A glutamate partway along a target helix stood at the centre of this site, where it was hydrogen-bonded to the backbone of a nanobody's CDR3 loop. The target was large ribosomal subunit protein uL29 from the Parcubacteria group. Every structure and every gain or loss in binding was a computed prediction, unconfirmed by experiment.

Target sequence: MKIKMTEIRTKEKPELDRILKDTREELRQLKTKAGAQDLKNVRAIRKLRLVVARVNTHMSELKTKLS

Starting nanobody: QVQLVETGGGLVQPGGSLRLSCTASGFTFSKYAMNWVRQAPGKGLEWLSGISGSGALTYYADSVKGRFTISRDNAKNTLYLQMNSLQPDDTAVYFCAKPEYGAIGFIGDPGNLAYWGQGTQVTVSS

Computed backbone of the complex, before any changes:
Amino acid sequence: MKIKMTEIRTKEKPELDRILKDTREELRQLKTKAGAQDLKNVRAIRKLRLVVARVNTHMSELKTKLS
Amino acid sequence: QVQLVETGGGLVQPGGSLRLSCTASGFTFSKYAMNWVRQAPGKGLEWLSGISGSGALTYYADSVKGRFTISRDNAKNTLYLQMNSLQPDDTAVYFCAKPEYGAIGFIGDPGNLAYWGQGTQVTVSS
């Protein structure tokens, strides 16, 4: 998986919403389908959870400057 | 059943451009990453580009970065590859491919692409 955190920081809300949708769908499909490479799936789930957290943080920062 | 149909291949001179299309049916197109892969005569499969389900994330092999542009139109269930500055070594059969599952995660790994179109021939020669 090749989602770079620096790319997320350059995005605006509409694109961030689409990335979040893709990332959540990927998480849903990984959790419901057993892969032949369990270690890859564990690492992928961890990375996707970080992407969700970072996107949500960035959207919060865009809506309101940290007050 | 999953169906992927490529169109738009042909003969083109070096430096020319082509746009490939891939029409998808039999699955919820917007929930899956899509990929372009090519096979040159006598060579193995080469992954070229991938795009996430929403279209927000795009990825390219170094060999085509800057020359090829992947896109999708989820309302039309169609995947596109715009190919510019074509060279003779771009001559190949071009396939669109879908993973078994994933909106992002298997972009760039042709071993995880479960469904393939029939391919469309692109020939670049003077």

Residues were numbered sequentially along each chain, with no antibody scheme. The central glutamate was the target's Glu26, bonded to the backbone of binder Ala103, Ile104 and Gly105. CDR2 reached the target's Asp22 and N-terminal segment, while CDR1 lay beside its Glu25 and Gln29. Each step made changes to the running best, initially this nanobody.

## Step 1: Positions 59 and 101

Tyr59Val/Tyr101His was predicted to be damaging, and the starting design stayed the running best. Tyr59 in CDR2 had rested against the target's Lys2, and Tyr101 in CDR3 against its Lys33. The variant could not be placed reliably on the target. Broad rings can cover a lysine's hydrocarbon stem, so the smaller replacements may have offered too little surface, though either could have been responsible.

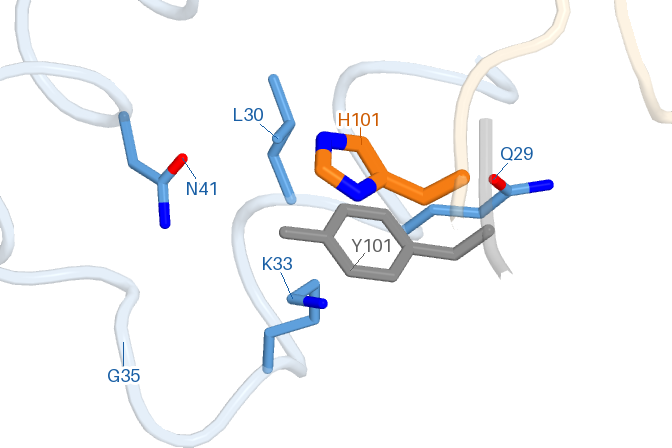
Tyr101His, with the old side chain gray, the new one orange and target residues, including Gln29, Leu30 and Lys33, blue. Only one of the repeated predictions is pictured each time, with dashes for its possible hydrogen bonds; the text counts only contacts that most of the models share.

## Step 2: Positions 56 and 106

Ala56Asn/Phe106Asn was predicted to be severely damaging and was dropped. Ala56 in CDR2 had touched the target's Arg18, whereas Phe106 in CDR3 had no consistent partner. No dependable binding arrangement emerged. Asparagine may have crowded the alanine's place, but losing the phenylalanine could also have altered CDR3.

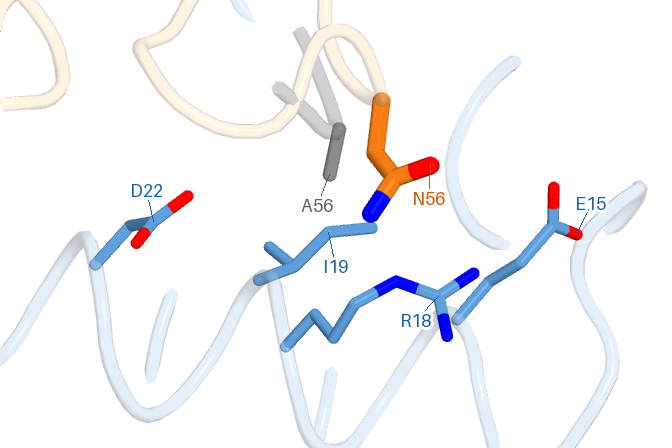
Ala56Asn near the target's Glu15, Arg18, Ile19 and Asp22.

## Step 3: Position 105

Gly105Leu was predicted to be advantageous and became the running best. Glycine had offered the target's Glu26 only a backbone hydrogen bond. Leucine kept that bond and laid its side chain against the same glutamate, while binder Tyr59 gained contact with the target's Met1 and a hydrogen bond to its Glu7. The added hydrocarbon probably filled unused space beside CDR3.

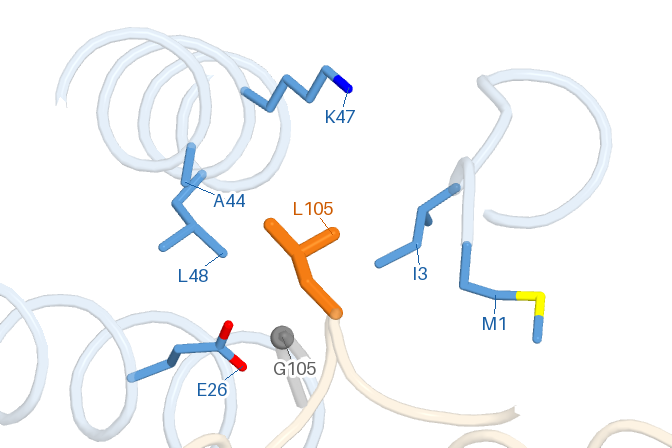
Gly105Leu among the target's Met1, Ile3, Glu26, Ala44, Lys47 and Leu48.

## Step 4: Positions 31 and 103

The pair Lys31Asn/Ala103Pro was predicted to be damaging, so it was not kept. In CDR1, asparagine preserved the lysine's contacts and added a hydrogen bond to the target's Glu25. In CDR3, proline pressed against the helix but lost alanine's backbone bond to the target's Glu26, and binder Ile104 stopped packing against that residue. Proline has no amide hydrogen to donate, which made it the likelier cause.

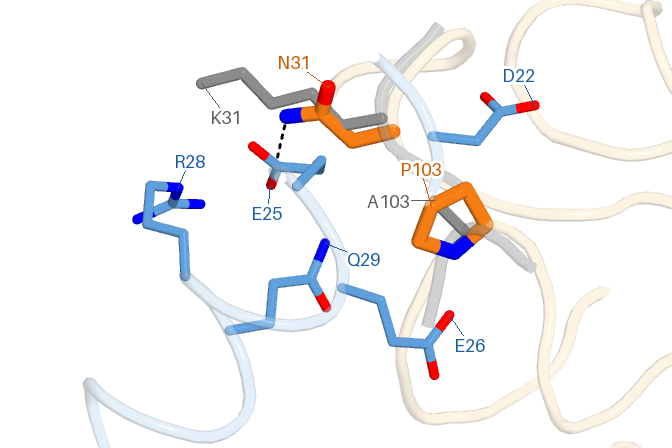
Lys31Asn/Ala103Pro beside the target's Asp22, Glu25, Glu26, Arg28 and Gln29.

## Step 5: Positions 102 and 105

Gly102Lys/Leu105Val was predicted to be highly damaging, leaving the running best unchanged. Gly102 in CDR3 had bonded through its backbone to the target's Gln29, and Leu105 had engaged its Glu26. The variant had no convincing placement. Lysine may not have fitted where glycine sat, and valine may have been too short to replace leucine, but the effects were not separated.

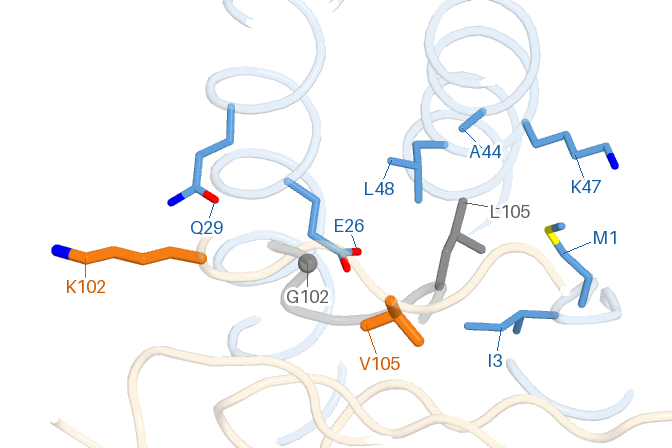
Gly102Lys/Leu105Val with the target's Glu26, Gln29, Ala44 and Leu48.

## Step 6: Position 105

On its own, Leu105Ile was predicted to be damaging, and leucine stayed. Isoleucine lost both the backbone bond and the packing with the target's Glu26, merely grazing its Met1. Binder Tyr59 also let go of the target's Glu7. Since these side chains are isomers, shape was the probable cause: isoleucine branches next to the backbone, where it could disturb the bonding geometry.

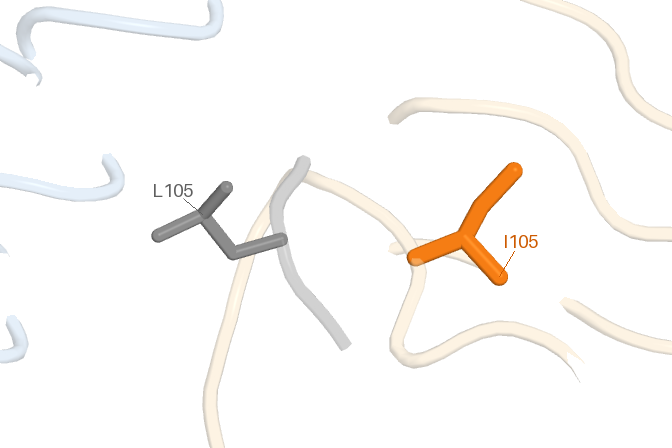
Leu105Ile, with the old binder overlaid on the new pose and no target residue near enough to draw.

## Step 7: Positions 56 and 105

Ala56Glu/Leu105Tyr, predicted to be severely damaging, was discarded. The old residues had lain against the target's Arg18 and Glu26 respectively, and the new complex was too uncertain to interpret. Glutamate near arginine might seem attractive, but opposite charges help only if the side chains fit. Both changes added bulk, and either may have overfilled its space.

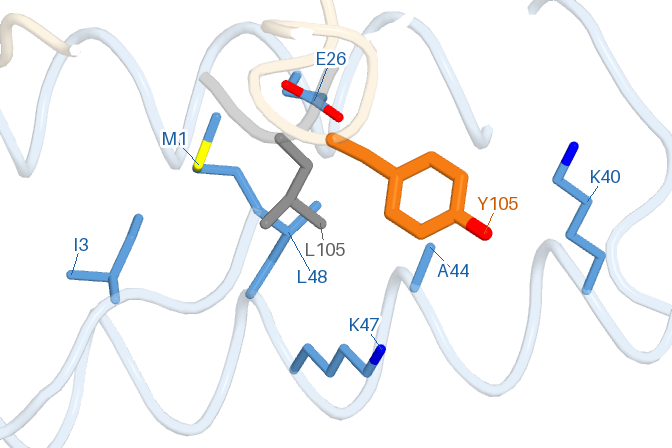
Leu105Tyr overlaid on the earlier design's pose, near the target's Met1, Glu26, Ala44, Lys47 and Leu48.

## Step 8: Positions 105 and 111

Leu105Ile/Gly111Glu was predicted to be damaging and was also set aside. Isoleucine again lost the backbone bond to the target's Glu26 and only brushed its Met1, Lys2 and Glu26, while binder Tyr59 lost contact with that methionine. CDR3 position 111 had no stable partner before or after. Given step 6, isoleucine alone could have accounted for the result.

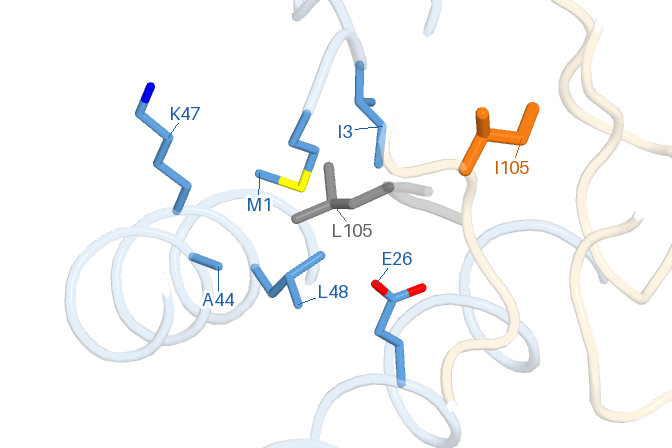
Leu105Ile with the target's Met1, Ile3, Glu26, Ala44, Lys47 and Leu48.

## Step 9: Positions 31 and 54

Together, Lys31Asn/Ser54Ala were predicted to be advantageous, and both joined Leu105 in the running best. Asn31 again hydrogen-bonded to the target's Glu25. In CDR2, alanine gave up serine's side-chain bonds to the target's Asp22 and the backbone of its Arg18, but kept the other contacts with both.

New backbone bonds linked binder Gly53 to the target's Asp22 and binder Ala56 to its Lys11, and Ala56 traded contact with the target's Arg18 for Ile19. A better-seated loop may have repaid the lost hydroxyl, although neither change was tested alone.

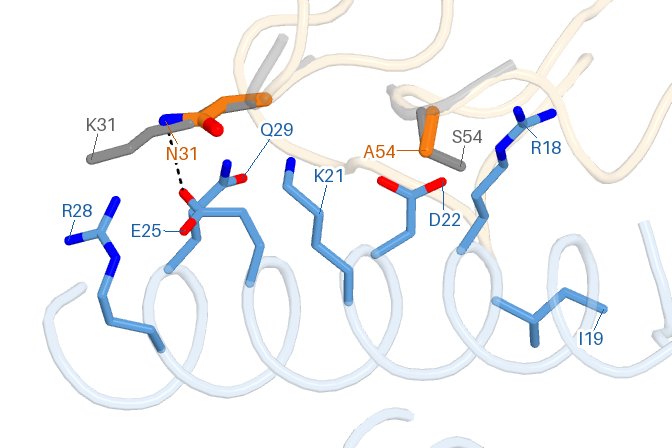
Lys31Asn/Ser54Ala along the target's Arg18, Ile19, Asp22, Glu25 and Gln29.

## Step 10: Positions 56 and 59

Ala56Tyr/Tyr59His was predicted to be strongly damaging and went no further. Ala56 had nestled against the target's Glu15 and Ile19 while bonding to its Lys11, and Tyr59 had engaged its Met1 and Glu7. No trustworthy complex resulted. Every enlargement of Ala56 had now accompanied a large predicted loss, suggesting a tight space, though always alongside another change.

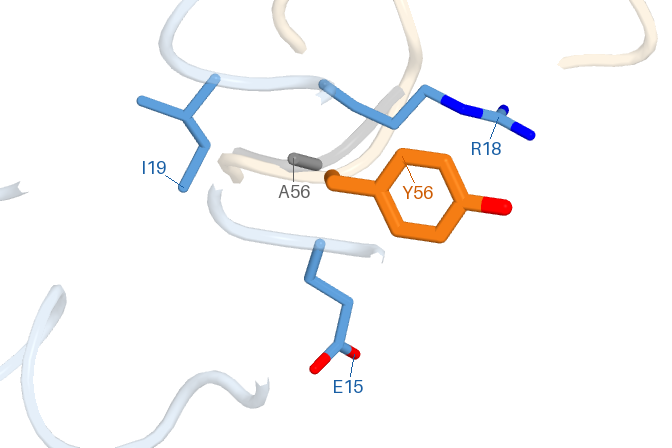
Ala56Tyr beside the target's Glu15, Arg18 and Ile19.

## Step 11: Positions 59 and 106

Tyr59Phe/Phe106Asp was predicted to be advantageous, and both changes were carried forward. Phe59 stayed against the target's Met1 but lost tyrosine's hydrogen bond and packing with its Glu7. Phe106 had by then come to rest on the target's Glu26, whereas aspartate only skimmed its Met1 and Lys47. Attraction to that lysine may have helped, but the contacts, mostly losses, did not explain the gain.

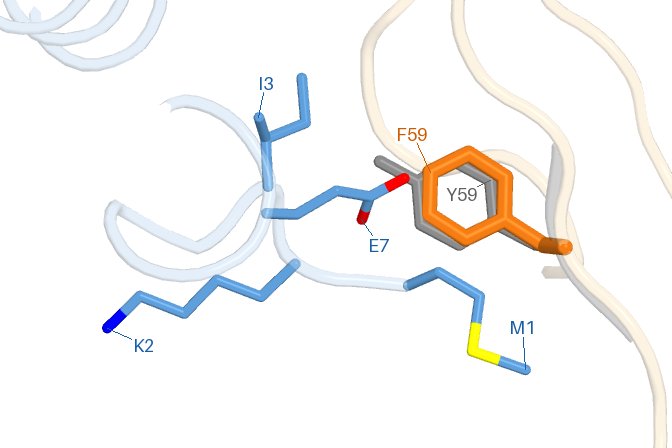
Tyr59Phe near the target's Met1, Lys2, Ile3 and Glu7.

## Step 12: Positions 31 and 110

Asn31Arg/Pro110Leu, predicted to be advantageous, gave a new running best. Arginine kept the packing against the target's Glu25 and the backbone bond to its Gln29, but lost the hydrogen bond to Glu25 and brought positive charge near the target's Arg28. CDR3 position 110 made no lasting contact in either form. The contacts offered no clear explanation, although removing proline might have relaxed the loop.

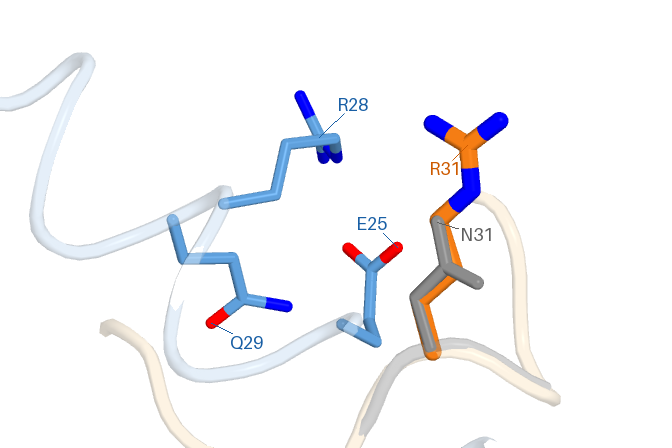
Asn31Arg with the target's Glu25, Arg28 and Gln29.

## Step 13: Position 32

The single change Tyr32Gln was predicted to be severely damaging, and tyrosine was retained. Its ring in CDR1 had lain against the target's Gln29, and with glutamine the nanobody found no reliable placement. A flexible amide probably could not replace the ring's broad surface, whether for meeting the target or for supporting neighbouring binder loops.

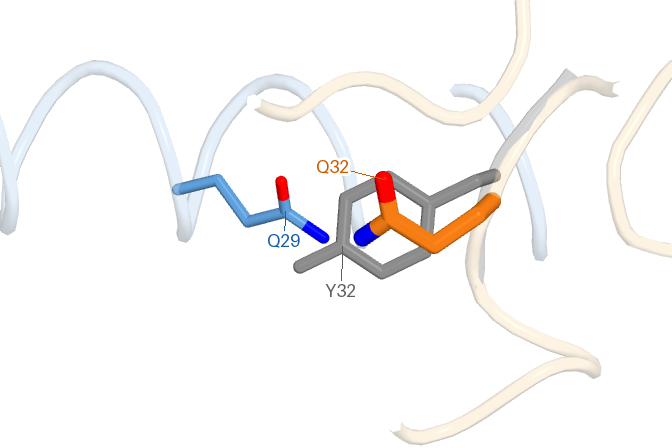
Tyr32Gln beside the target's Gln29.

## Step 14: Positions 32 and 54

Tyr32Thr/Ala54Trp was predicted to be highly damaging, so the running best stood. Threonine lost the contact with the target's Gln29. Tryptophan kept the backbone bond to the target's Asp22 but leaned on its Lys21 and Asp22 instead of Arg18, and binder Trp47, Ala56 and Leu57 each lost packing. New contacts, including a salt bridge from binder Arg31 to the target's Glu25, did not compensate. In light of step 13, losing the tyrosine may have been enough.

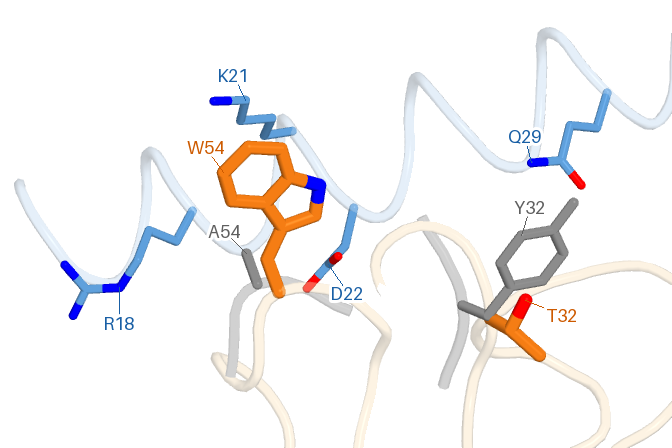
Tyr32Thr/Ala54Trp near the target's Arg18, Lys21, Asp22 and Gln29.

## Step 15: Positions 31 and 104

Arg31Thr/Ile104Val was predicted to be damaging and was not adopted. Threonine kept the contacts with the target's Glu25 and Gln29 while removing the like charge near its Arg28. Valine in CDR3 still met the target's Asp22 and Glu26 but no longer reached its Ile3 and Ile19. That lost hydrophobic contact seemed the likelier cause, though it was not isolated.

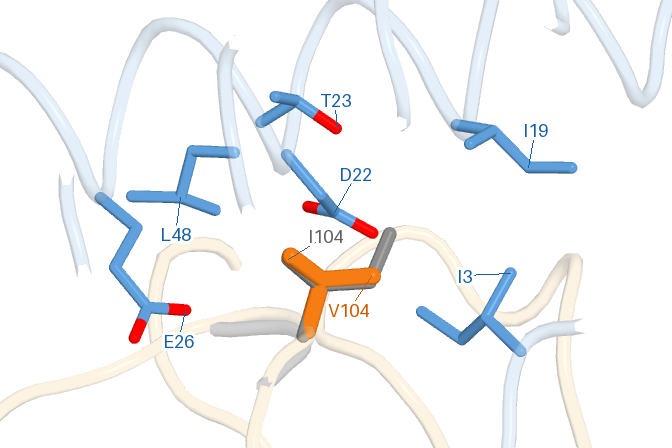
Ile104Val among the target's Ile3, Ile19, Asp22, Thr23 and Glu26.

## Step 16: Positions 32 and 105

The combination Tyr32Lys/Leu105Lys was predicted to be strongly damaging and was rejected. The nanobody shifted, and Lys32 sat near the target's Arg28 without tyrosine's contact with its Gln29. Lys105 kept the backbone bond to the target's Glu26 but exchanged leucine's packing against Glu26, Ala44, Lys47 and Leu48 for a place by the target's Leu30 and Lys33. Both new lysines thus faced positive charges, and repulsion probably compounded the lost packing.

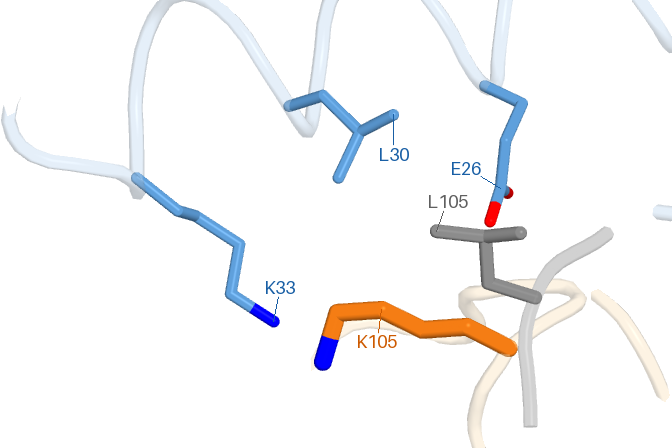
Leu105Lys, with the old binder overlaid on the new pose, near the target's Glu26, Leu30 and Lys33.

## Step 17: Positions 57 and 105

Leu57Gln/Leu105Ser was predicted to be severely damaging, and both leucines stayed. Leu57 in CDR2 had covered the target's Ile3, Glu7 and Ile19. Glutamine kept only Ile3 and bonded to the backbone of the target's Lys2. Serine added a hydrogen bond to the target's Glu26 but lost leucine's packing, and the nanobody moved. The new polar bonds apparently could not replace the buried hydrocarbon.

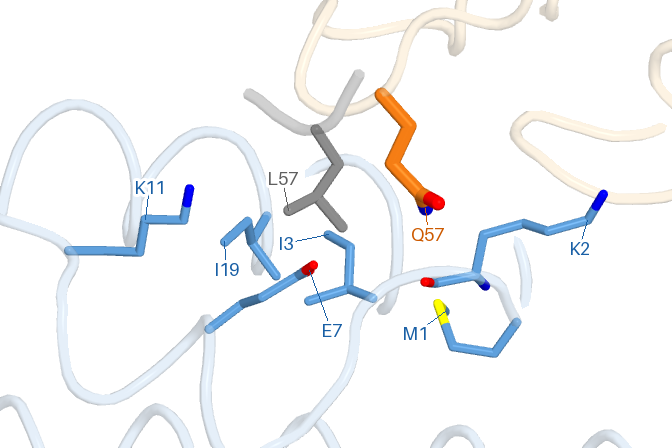
Leu57Gln with the target's Lys2, Ile3, Glu7, Lys11 and Ile19.

## The resulting design

The best design overall came from step 12. Its changes, Lys31Arg/Ser54Ala/Tyr59Phe/Gly105Leu/Phe106Asp/Pro110Leu, were together predicted to be highly advantageous relative to the start, and its interface was modelled with confidence.

Final nanobody: QVQLVETGGGLVQPGGSLRLSCTASGFTFSRYAMNWVRQAPGKGLEWLSGISGAGALTFYADSVKGRFTISRDNAKNTLYLQMNSLQPDDTAVYFCAKPEYGAILDIGDLGNLAYWGQGTQVTVSS

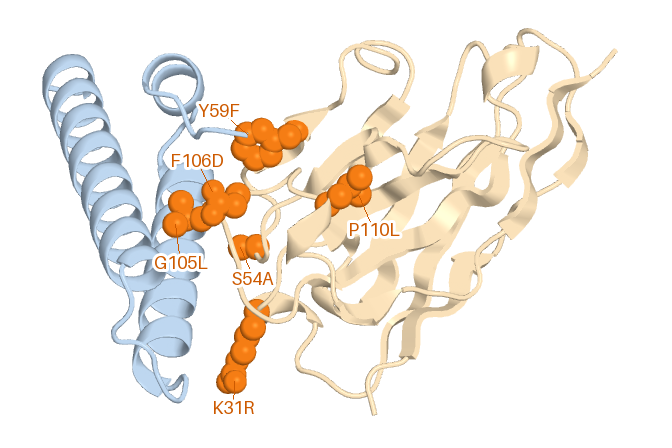
The whole final complex, with the target pale blue, the binder pale orange and side chains that differ from the start as orange spheres.

## What the target wanted

The predictions favored a binder whose backbone met the helix's polar side chains: positions 103 to 105 at the target's Glu26, 53 and 54 at its Asp22, and 31 and 102 at its Gln29.

Among side chains, single changes gave the clearest support to leucine at binder position 105, reaching the target's Ala44, Lys47 and Leu48, and tyrosine at 32, against its Gln29. Paired changes suggested keeping the binder's Leu57 and Ile104 over the target's hydrophobic Ile3 and Ile19, small residues at 54 and 56, and a six-membered aromatic ring at 59. Binder position 31 accepted several polar residues, and Asp106 ended in a salt bridge with the target's Lys47, though its own contribution was not isolated.

The predictions argued against isoleucine at 105 and loss of the ring at 32, and more tentatively against proline at 103, bulk at 56, and polar replacements for the interface leucines. They favored preserving backbone bonds and close hydrophobic fit over adding side-chain hydrogen bonds at their expense.